Side-chain changes in a minibinder against a phosphopantetheine attachment site protein

A leucine at the start of a short helix was the most distinctive residue of the target site, offering both a hydrophobic side chain for packing and a backbone open to hydrogen bonding. The target was a phosphopantetheine attachment site family protein from the Terrabacteria group, and the binder was a helical minibinder of 93 residues. All structures and outcomes described here were computed, not measured.

Target sequence: MANTGVTDVPASIRGYLRANMTAFADVEFSDEDNIFEQGFVSSMFAMQLLHYIESTFDVEVPDDGITLKNFSSVSRMADLVARLRTATGD

Starting binder: MSKEEAIKEIMKLADEALKMVEGSGKKKISKIFKDLYNAIKKALKELNEEQLKKILDQKKKQLEELKKEYDDPKEIGASLLMKIMKSYLKAMQ

Predicted starting complex, target first:
């Protein structure tokens, strides 16, 4: 209910990454770039990213959704959010 | 099984997972997941026997499921390491 009004999920995730990346803030990246392979994130940030997604988009990521693939890029995280919102029906 | 035995068994799974990531030759991702592996090793010491046994049973099954779903070893290994840390964080709530 609180965050169900967020309509531009890719933009929200992209902004969070820019604000919280341990790498260079000015580094250009696309929504399809693999943020782990590019070295943009630390191991602890990955867990912070999960918390951000669950709280911001009001979803719960099940254990089978916690995969490198689903968290590897802005686009993939947005797809995960979309799937979870559709499945839960809030 | 004892707390120390459960930790040892979980770390066997974590070591297998890390080797899958490192075998990819991707240096940046290997460093990220090596750091996560080390964090898991320290974190598991904070859990009790029951929590550790539950994690072990779940992660054994999840590793086999990952191997069936994915062909890419780094996807399998990284995902398992992420799942272990998530289970620890949930147990500490």

In the starting model, binder helices 2 and 4 met over that leucine, L68. Helix 2 also covered target F36, V41 and S43, while helix 4 ran along I66, M47 and L50. Each variant was built on the incumbent, the best design to that point, and compared with it. Changes were carried forward only when the variant became the incumbent.

1. The first variant combined A39E in helix 2 with K74V in helix 4. A39 had no steady partner, while K74 formed a salt bridge with target E37. In silico, the pair raised affinity, and the variant became the incumbent. E39 packed against target M44, and V74 only grazed L68. The salt bridge was apparently dispensable, although the gain could not be assigned to either change.

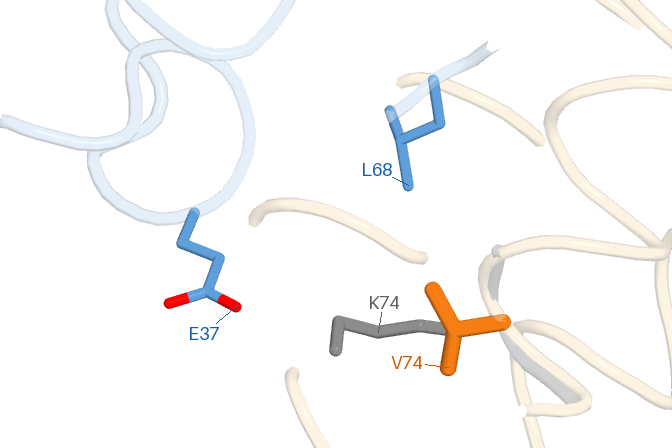
K74V is shown with the old side chain in gray, the new one in orange, and target E37 and L68 in blue. Each close-up shows one of several predicted models, with close polar atoms joined by dashes; the text goes by what most predictions agree on, which may be fewer bonds.

2. E75L and M82E both altered helix 4. E75 lay against target L68 and K69 and hydrogen-bonded to the K69 backbone, while M82 rested on I66, T67 and F71. Given these changes, the binder was predicted to bind far worse. No reliable pose emerged. Removing a hydrogen bond and pushing a charge into a largely nonpolar patch were both plausible causes.

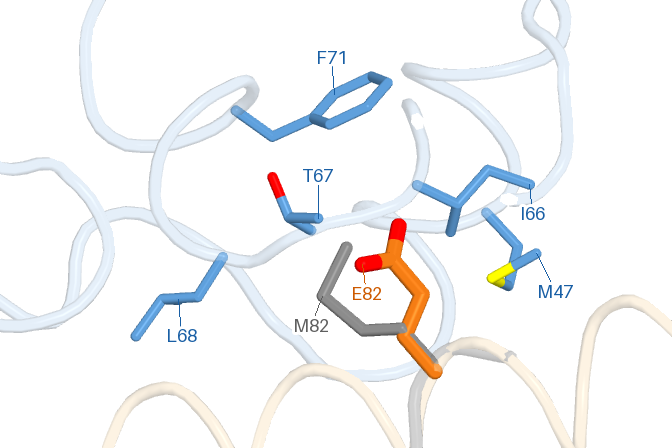
M82E is laid onto the earlier design's pose, with target M47, I66, T67, L68 and F71.

3. I29K and M85E replaced an isoleucine touching target F36, E37 and L68 and a methionine touching M47. Predicted affinity fell steeply. The binder could not be placed with confidence, perhaps because charged groups, which are costly to strip of water, now occupied hydrophobic contact positions on helices 2 and 4.

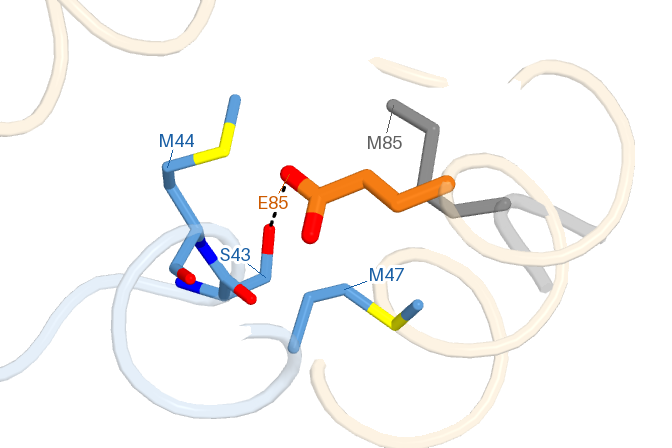
M85E appears beside target S43, M44 and M47.

4. Q62D changed a helix 3 glutamine that hydrogen-bonded to target D63. The computed call was that binding was down. D62 sat close to the like charge of D63, making repulsion in place of a hydrogen bond the likely cause. Elsewhere, binder K83 lost its bond to the target I66 backbone, and binder K28 gained one to the Q38 backbone.

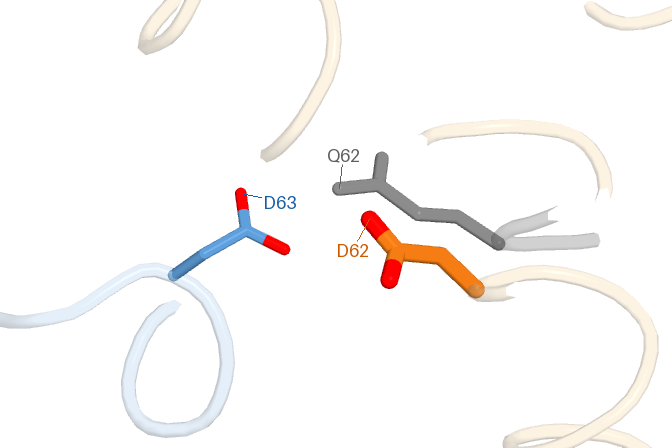
Q62D is drawn with target D63.

5. I29D was paired with K83N. I29 contacted target F36, E37 and L68, while K83, in helix 4, lay on I66 and hydrogen-bonded to the D63 and I66 backbones. In silico, affinity dropped sharply. D29 held no steady contact, and N83 retained only the I66 interactions. Binder F33 and E39 lost target L68 and M44 respectively, while target D63 gained a salt bridge from binder K59 and now bonded Q62 through its backbone. Lost hydrophobic packing and shorter reach at position 83 may both have contributed.

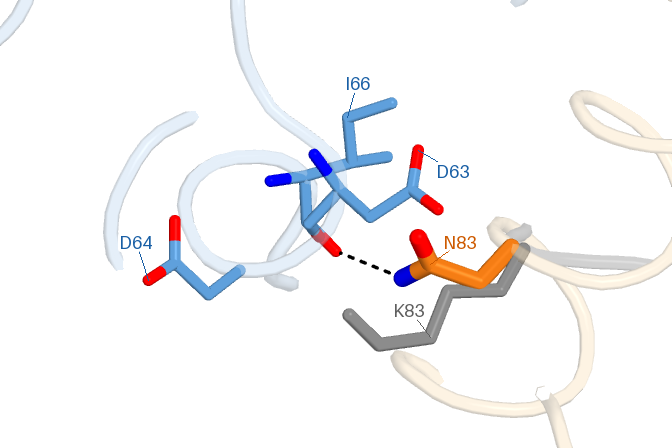
K83N is shown near target D63, D64 and I66.

6. I29L and D35Y both lay in helix 2, where I29 met target F36, E37 and L68, and D35 merely brushed S43. With this pair, the binder was expected to bind much worse. Its placement became uncertain. The site may have required the branching of isoleucine or lacked room for tyrosine, but the contacts did not explain so large a loss.

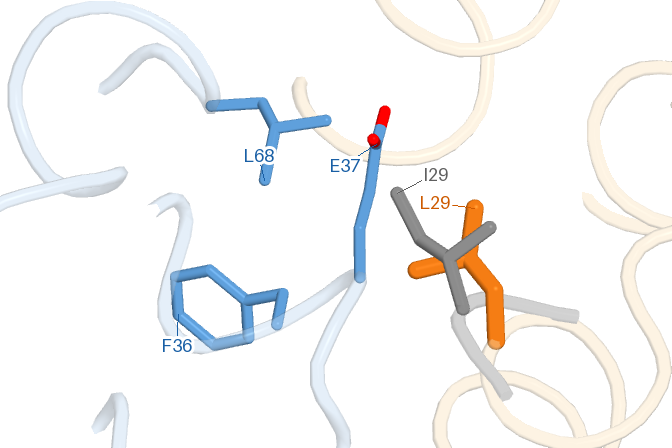
I29L appears with target F36, E37 and L68.

7. A78V and M82W enlarged two helix 4 residues, the first resting on target L68 and the second on I66, T67 and F71. Predicted affinity went down markedly. No dependable arrangement was found, suggesting that added bulk at one or both positions kept the helix from seating.

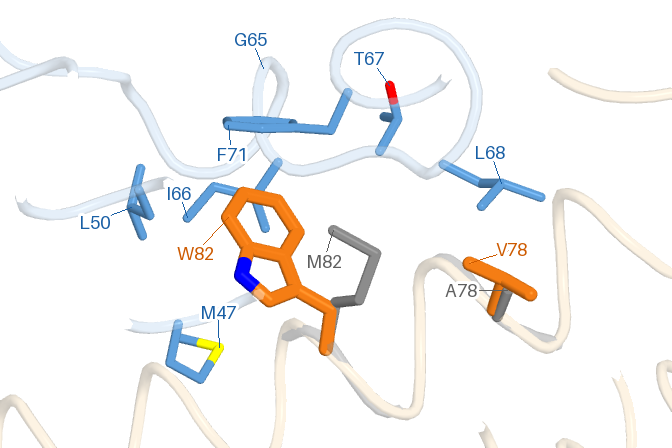
M82W and A78V are laid onto the earlier design's pose, with target M47, L50, G65, I66, T67, L68 and F71.

8. K26Q changed a loop lysine salt-bridged to target E37, and E75K changed the glutamate engaging L68 and K69. The call was for much weaker predicted binding. The model gave no trustworthy complex. Lysine cannot accept backbone hydrogen bonds as glutamate can, which offered one explanation, and the missing salt bridge offered another.

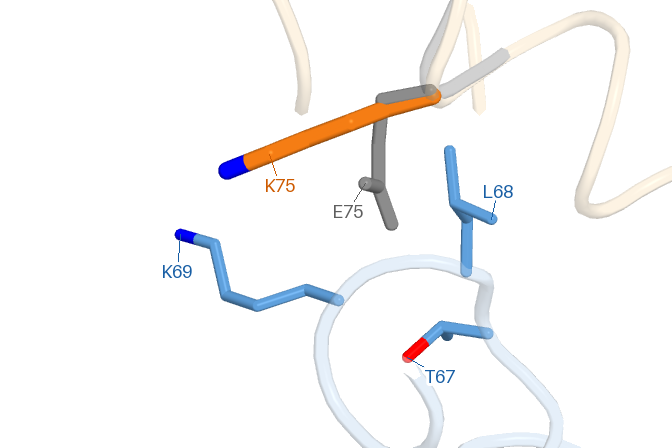
E75K is superimposed on the earlier design's pose, with target T67, L68 and K69.

9. Q62K and E75V replaced the hydrogen-bond partners of target D63 and the K69 backbone, respectively. In silico, the combination greatly lowered affinity. The binding geometry was left unresolved. A lysine near D63 seemed electrostatically reasonable, so suspicion fell on the short, nonpolar valine, although the effects were not separated.

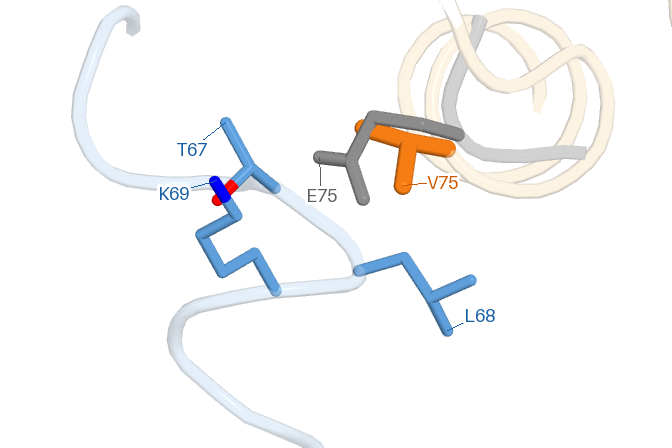
E75V is overlaid on the earlier design's pose, with target T67, L68 and K69.

10. E75S alone altered the glutamate that lay against target L68 and K69 and bonded to the K69 backbone. Given serine here, the binder was predicted to bind far worse. No credible pose remained. Backbone amides at the start of a helix favor a negatively charged acceptor, and serine presumably lacked both the charge and the reach. Loss of that carboxylate also fitted the leucine, lysine and valine variants.

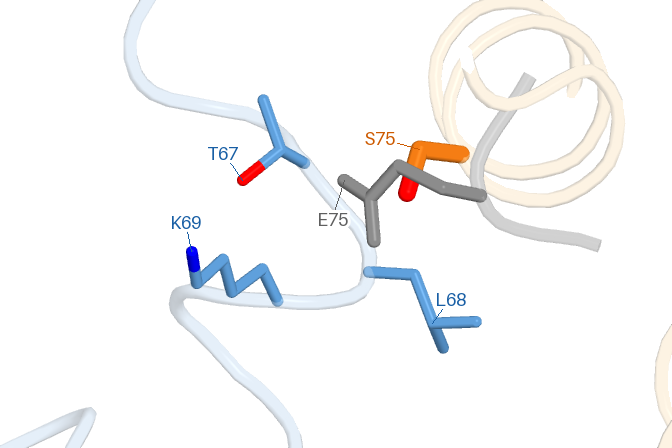
E75S is drawn beside target T67, L68 and K69.

11. E75I and A78Q changed two residues that shared target L68, with E75 also engaging K69. Predicted affinity declined severely. The binder had no well-defined position. The missing carboxylate could have sufficed, so any additional cost of a bulkier residue at position 78 remained unknown.

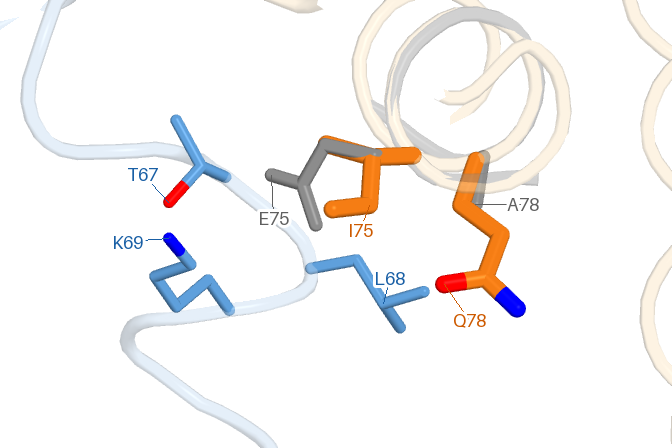
E75I and A78Q appear with target T67, L68 and K69.

12. M82W was combined with L89M, farther along helix 4. M82 contacted target I66, T67 and F71, and L89 contacted M47. The computed verdict was that binding was far down. No secure pose was obtained. Both variants carrying W82 had fared alike, consistent with an oversized ring, although neither tested it alone.

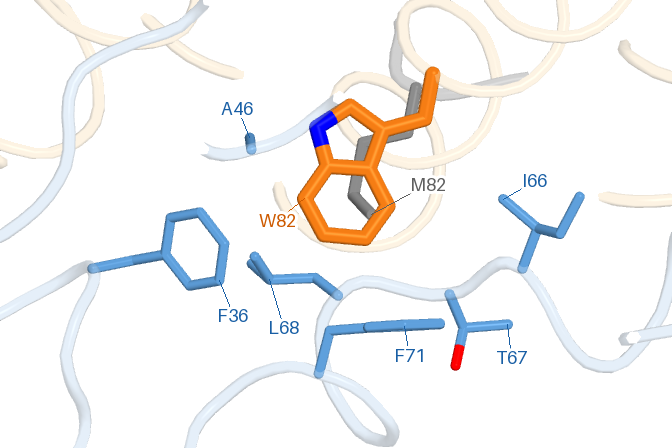
M82W is shown among target F36, A46, I66, T67, L68 and F71.

13. K83R and M85I were made together. K83 lay on target I66 and bonded to the D63 and I66 backbones, while M85 touched M47. In silico, affinity rose, and this variant became the incumbent. Both new residues kept their predecessors' partners, and binder E39 lost contact with target M44. The contacts did not explain the gain, though arginine's broader hydrogen-bonding group or isoleucine's lower flexibility might have helped.

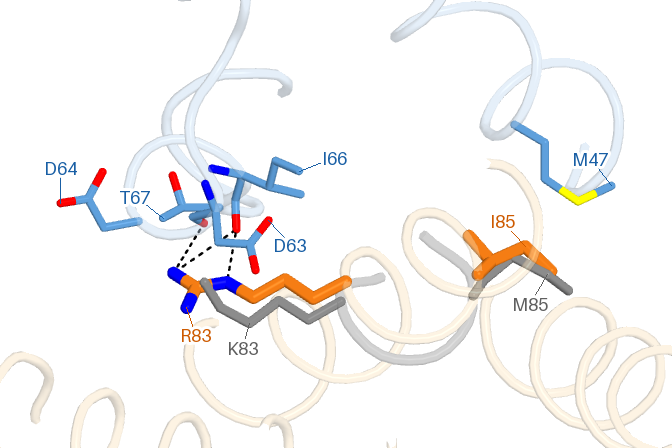
K83R and M85I are drawn with target M47, D63, D64, I66 and T67.

14. K26N altered the loop lysine that packed and paired with target E37, and L36K altered a helix 2 leucine lying on S43 and M47. So changed, the binder was expected to bind much less well. N26 scarcely reached E37. K36 stayed on S43 and bonded to its backbone but left M47, and binder I32 lost target F36. The new hydrogen bond apparently could not repay the lost packing and salt bridge.

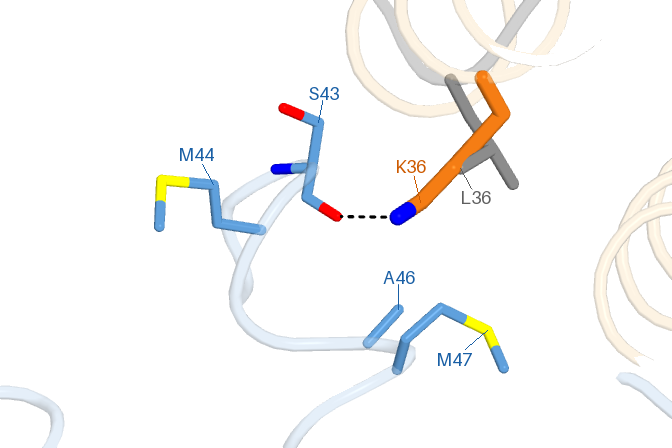
L36K appears near target S43, M44, A46 and M47.

15. S79M and K86F both lay in helix 4. S79 touched target T67 and hydrogen-bonded to the L68 backbone, while K86 crossed L50 and I66 and formed a salt bridge with E54. Predicted affinity fell a long way. The complex could not be modelled reliably, possibly because neither hydrophobic replacement could reproduce the polar interaction of its predecessor.

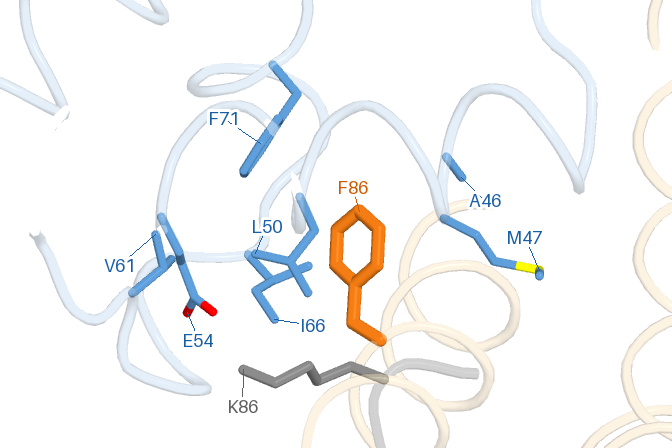
K86F is shown with target A46, M47, L50, E54, V61, I66 and F71.

16. R83D replaced the arginine that rested on target I66 and bonded to the D63 and I66 backbones. The call was a large fall in predicted binding. No convincing pose resulted. Aspartate is short and cannot donate hydrogen bonds to backbone carbonyls, and it was probably also repelled by target D63 and D64.

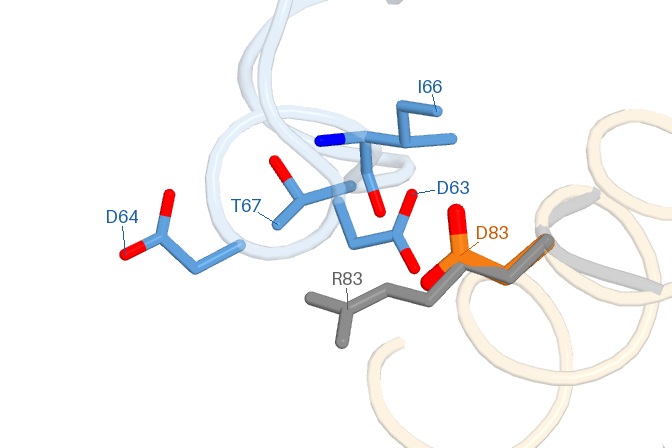
R83D is laid onto the earlier design's pose, with target D63, D64, I66 and T67.

17. K86R changed the lysine that lay across target L50 and I66 and paired with E54. In silico, it raised affinity, and the variant became the incumbent. R86 preserved those contacts and added a hydrogen bond to the backbone of target V61. The likely advantage was that its guanidinium group could serve a carboxylate and a backbone carbonyl at once.

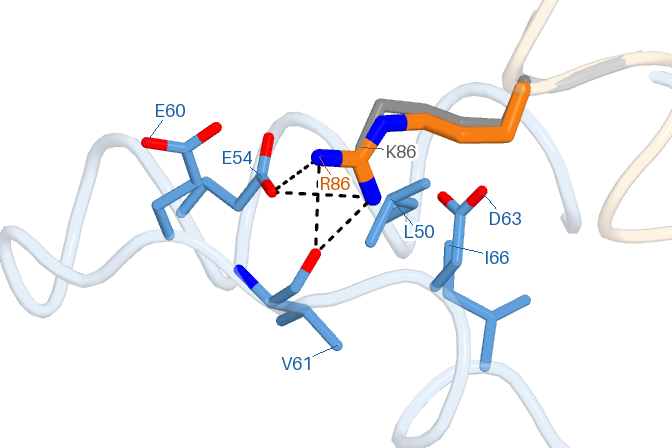
K86R is drawn among target L50, E54, E60, V61, D63 and I66.

18. A78M and S79L changed neighbors in helix 4. A78 touched target L68, while S79 touched T67 and bonded to the L68 backbone. With both changes, the binder was predicted to bind far more weakly. Its position could not be established. Small residues probably allowed a close approach here, and leucine also lacked the serine hydroxyl.

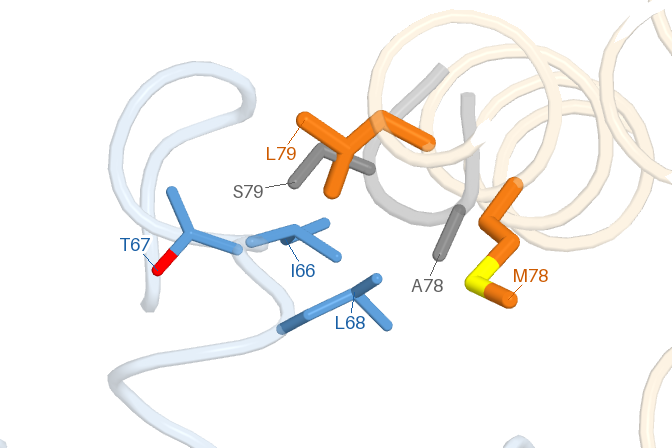
S79L and A78M appear beside target I66, T67 and L68.

19. I32R replaced a helix 2 residue packed against target F36 and V41, and Q62M replaced the glutamine bonded to D63. Predicted affinity went down substantially. The model settled on no reliable complex. A large charged group on a nonpolar patch was a plausible cause, as was the loss of the glutamine's hydrogen bond.

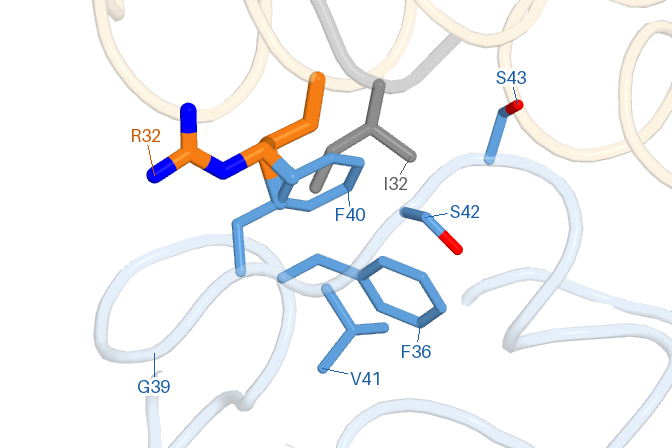
I32R is shown with target F36, G39, F40, V41, S42 and S43.

The best design overall was variant 17, which carried A39E, K74V, K83R, M85I and K86R. It was predicted to bind far better than the starting design, and its interface was modelled with confidence.

Final binder: MSKEEAIKEIMKLADEALKMVEGSGKKKISKIFKDLYNEIKKALKELNEEQLKKILDQKKKQLEELKKEYDDPVEIGASLLMRIIRSYLKAMQ

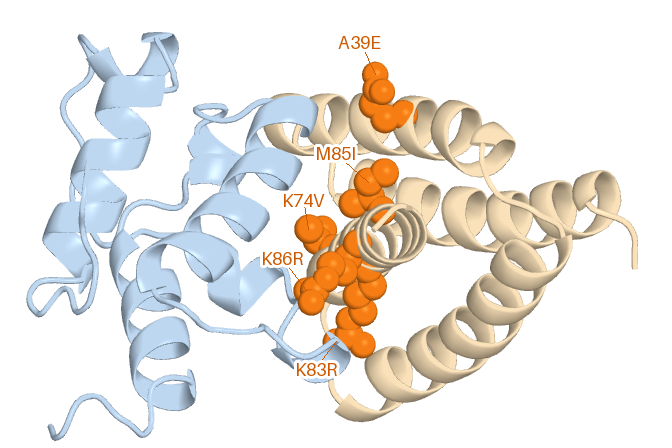
The whole final complex is shown with the target in pale blue, the binder in pale orange, and side chains that differ from the start as orange spheres.

Taken together, the predictions favored a hydrophobic center bordered by hydrogen bonds to the target's backbone. Binder I29, I32 and F33 covered target F36, binder F33 and A78 met L68, and binder L36 and I85 lay on S43 and M47 respectively. A flexible methionine at binder position 82 fitted against target I66, T67 and F71. Support for these nonpolar choices came from contacts and paired changes, so their individual importance remained uncertain.

Single changes gave firmer guidance. In the binder, the predictions favored glutamate over serine at position 75, facing the target's L68 and K69 backbone, and arginine over lysine at 86, reaching E54 and V61. Near target D63, they preferred a long, positive hydrogen-bond donor at 83 and a neutral glutamine at 62 to aspartate at either. Binder K26, K59 and K90 completed the final rim through salt bridges with target E37, D63 and E60. The features disfavored were loss of the carboxylate at binder position 75, negative charge near target D63 and, less certainly, charge at the hydrophobic positions or added bulk at binder positions 78, 79 and 82.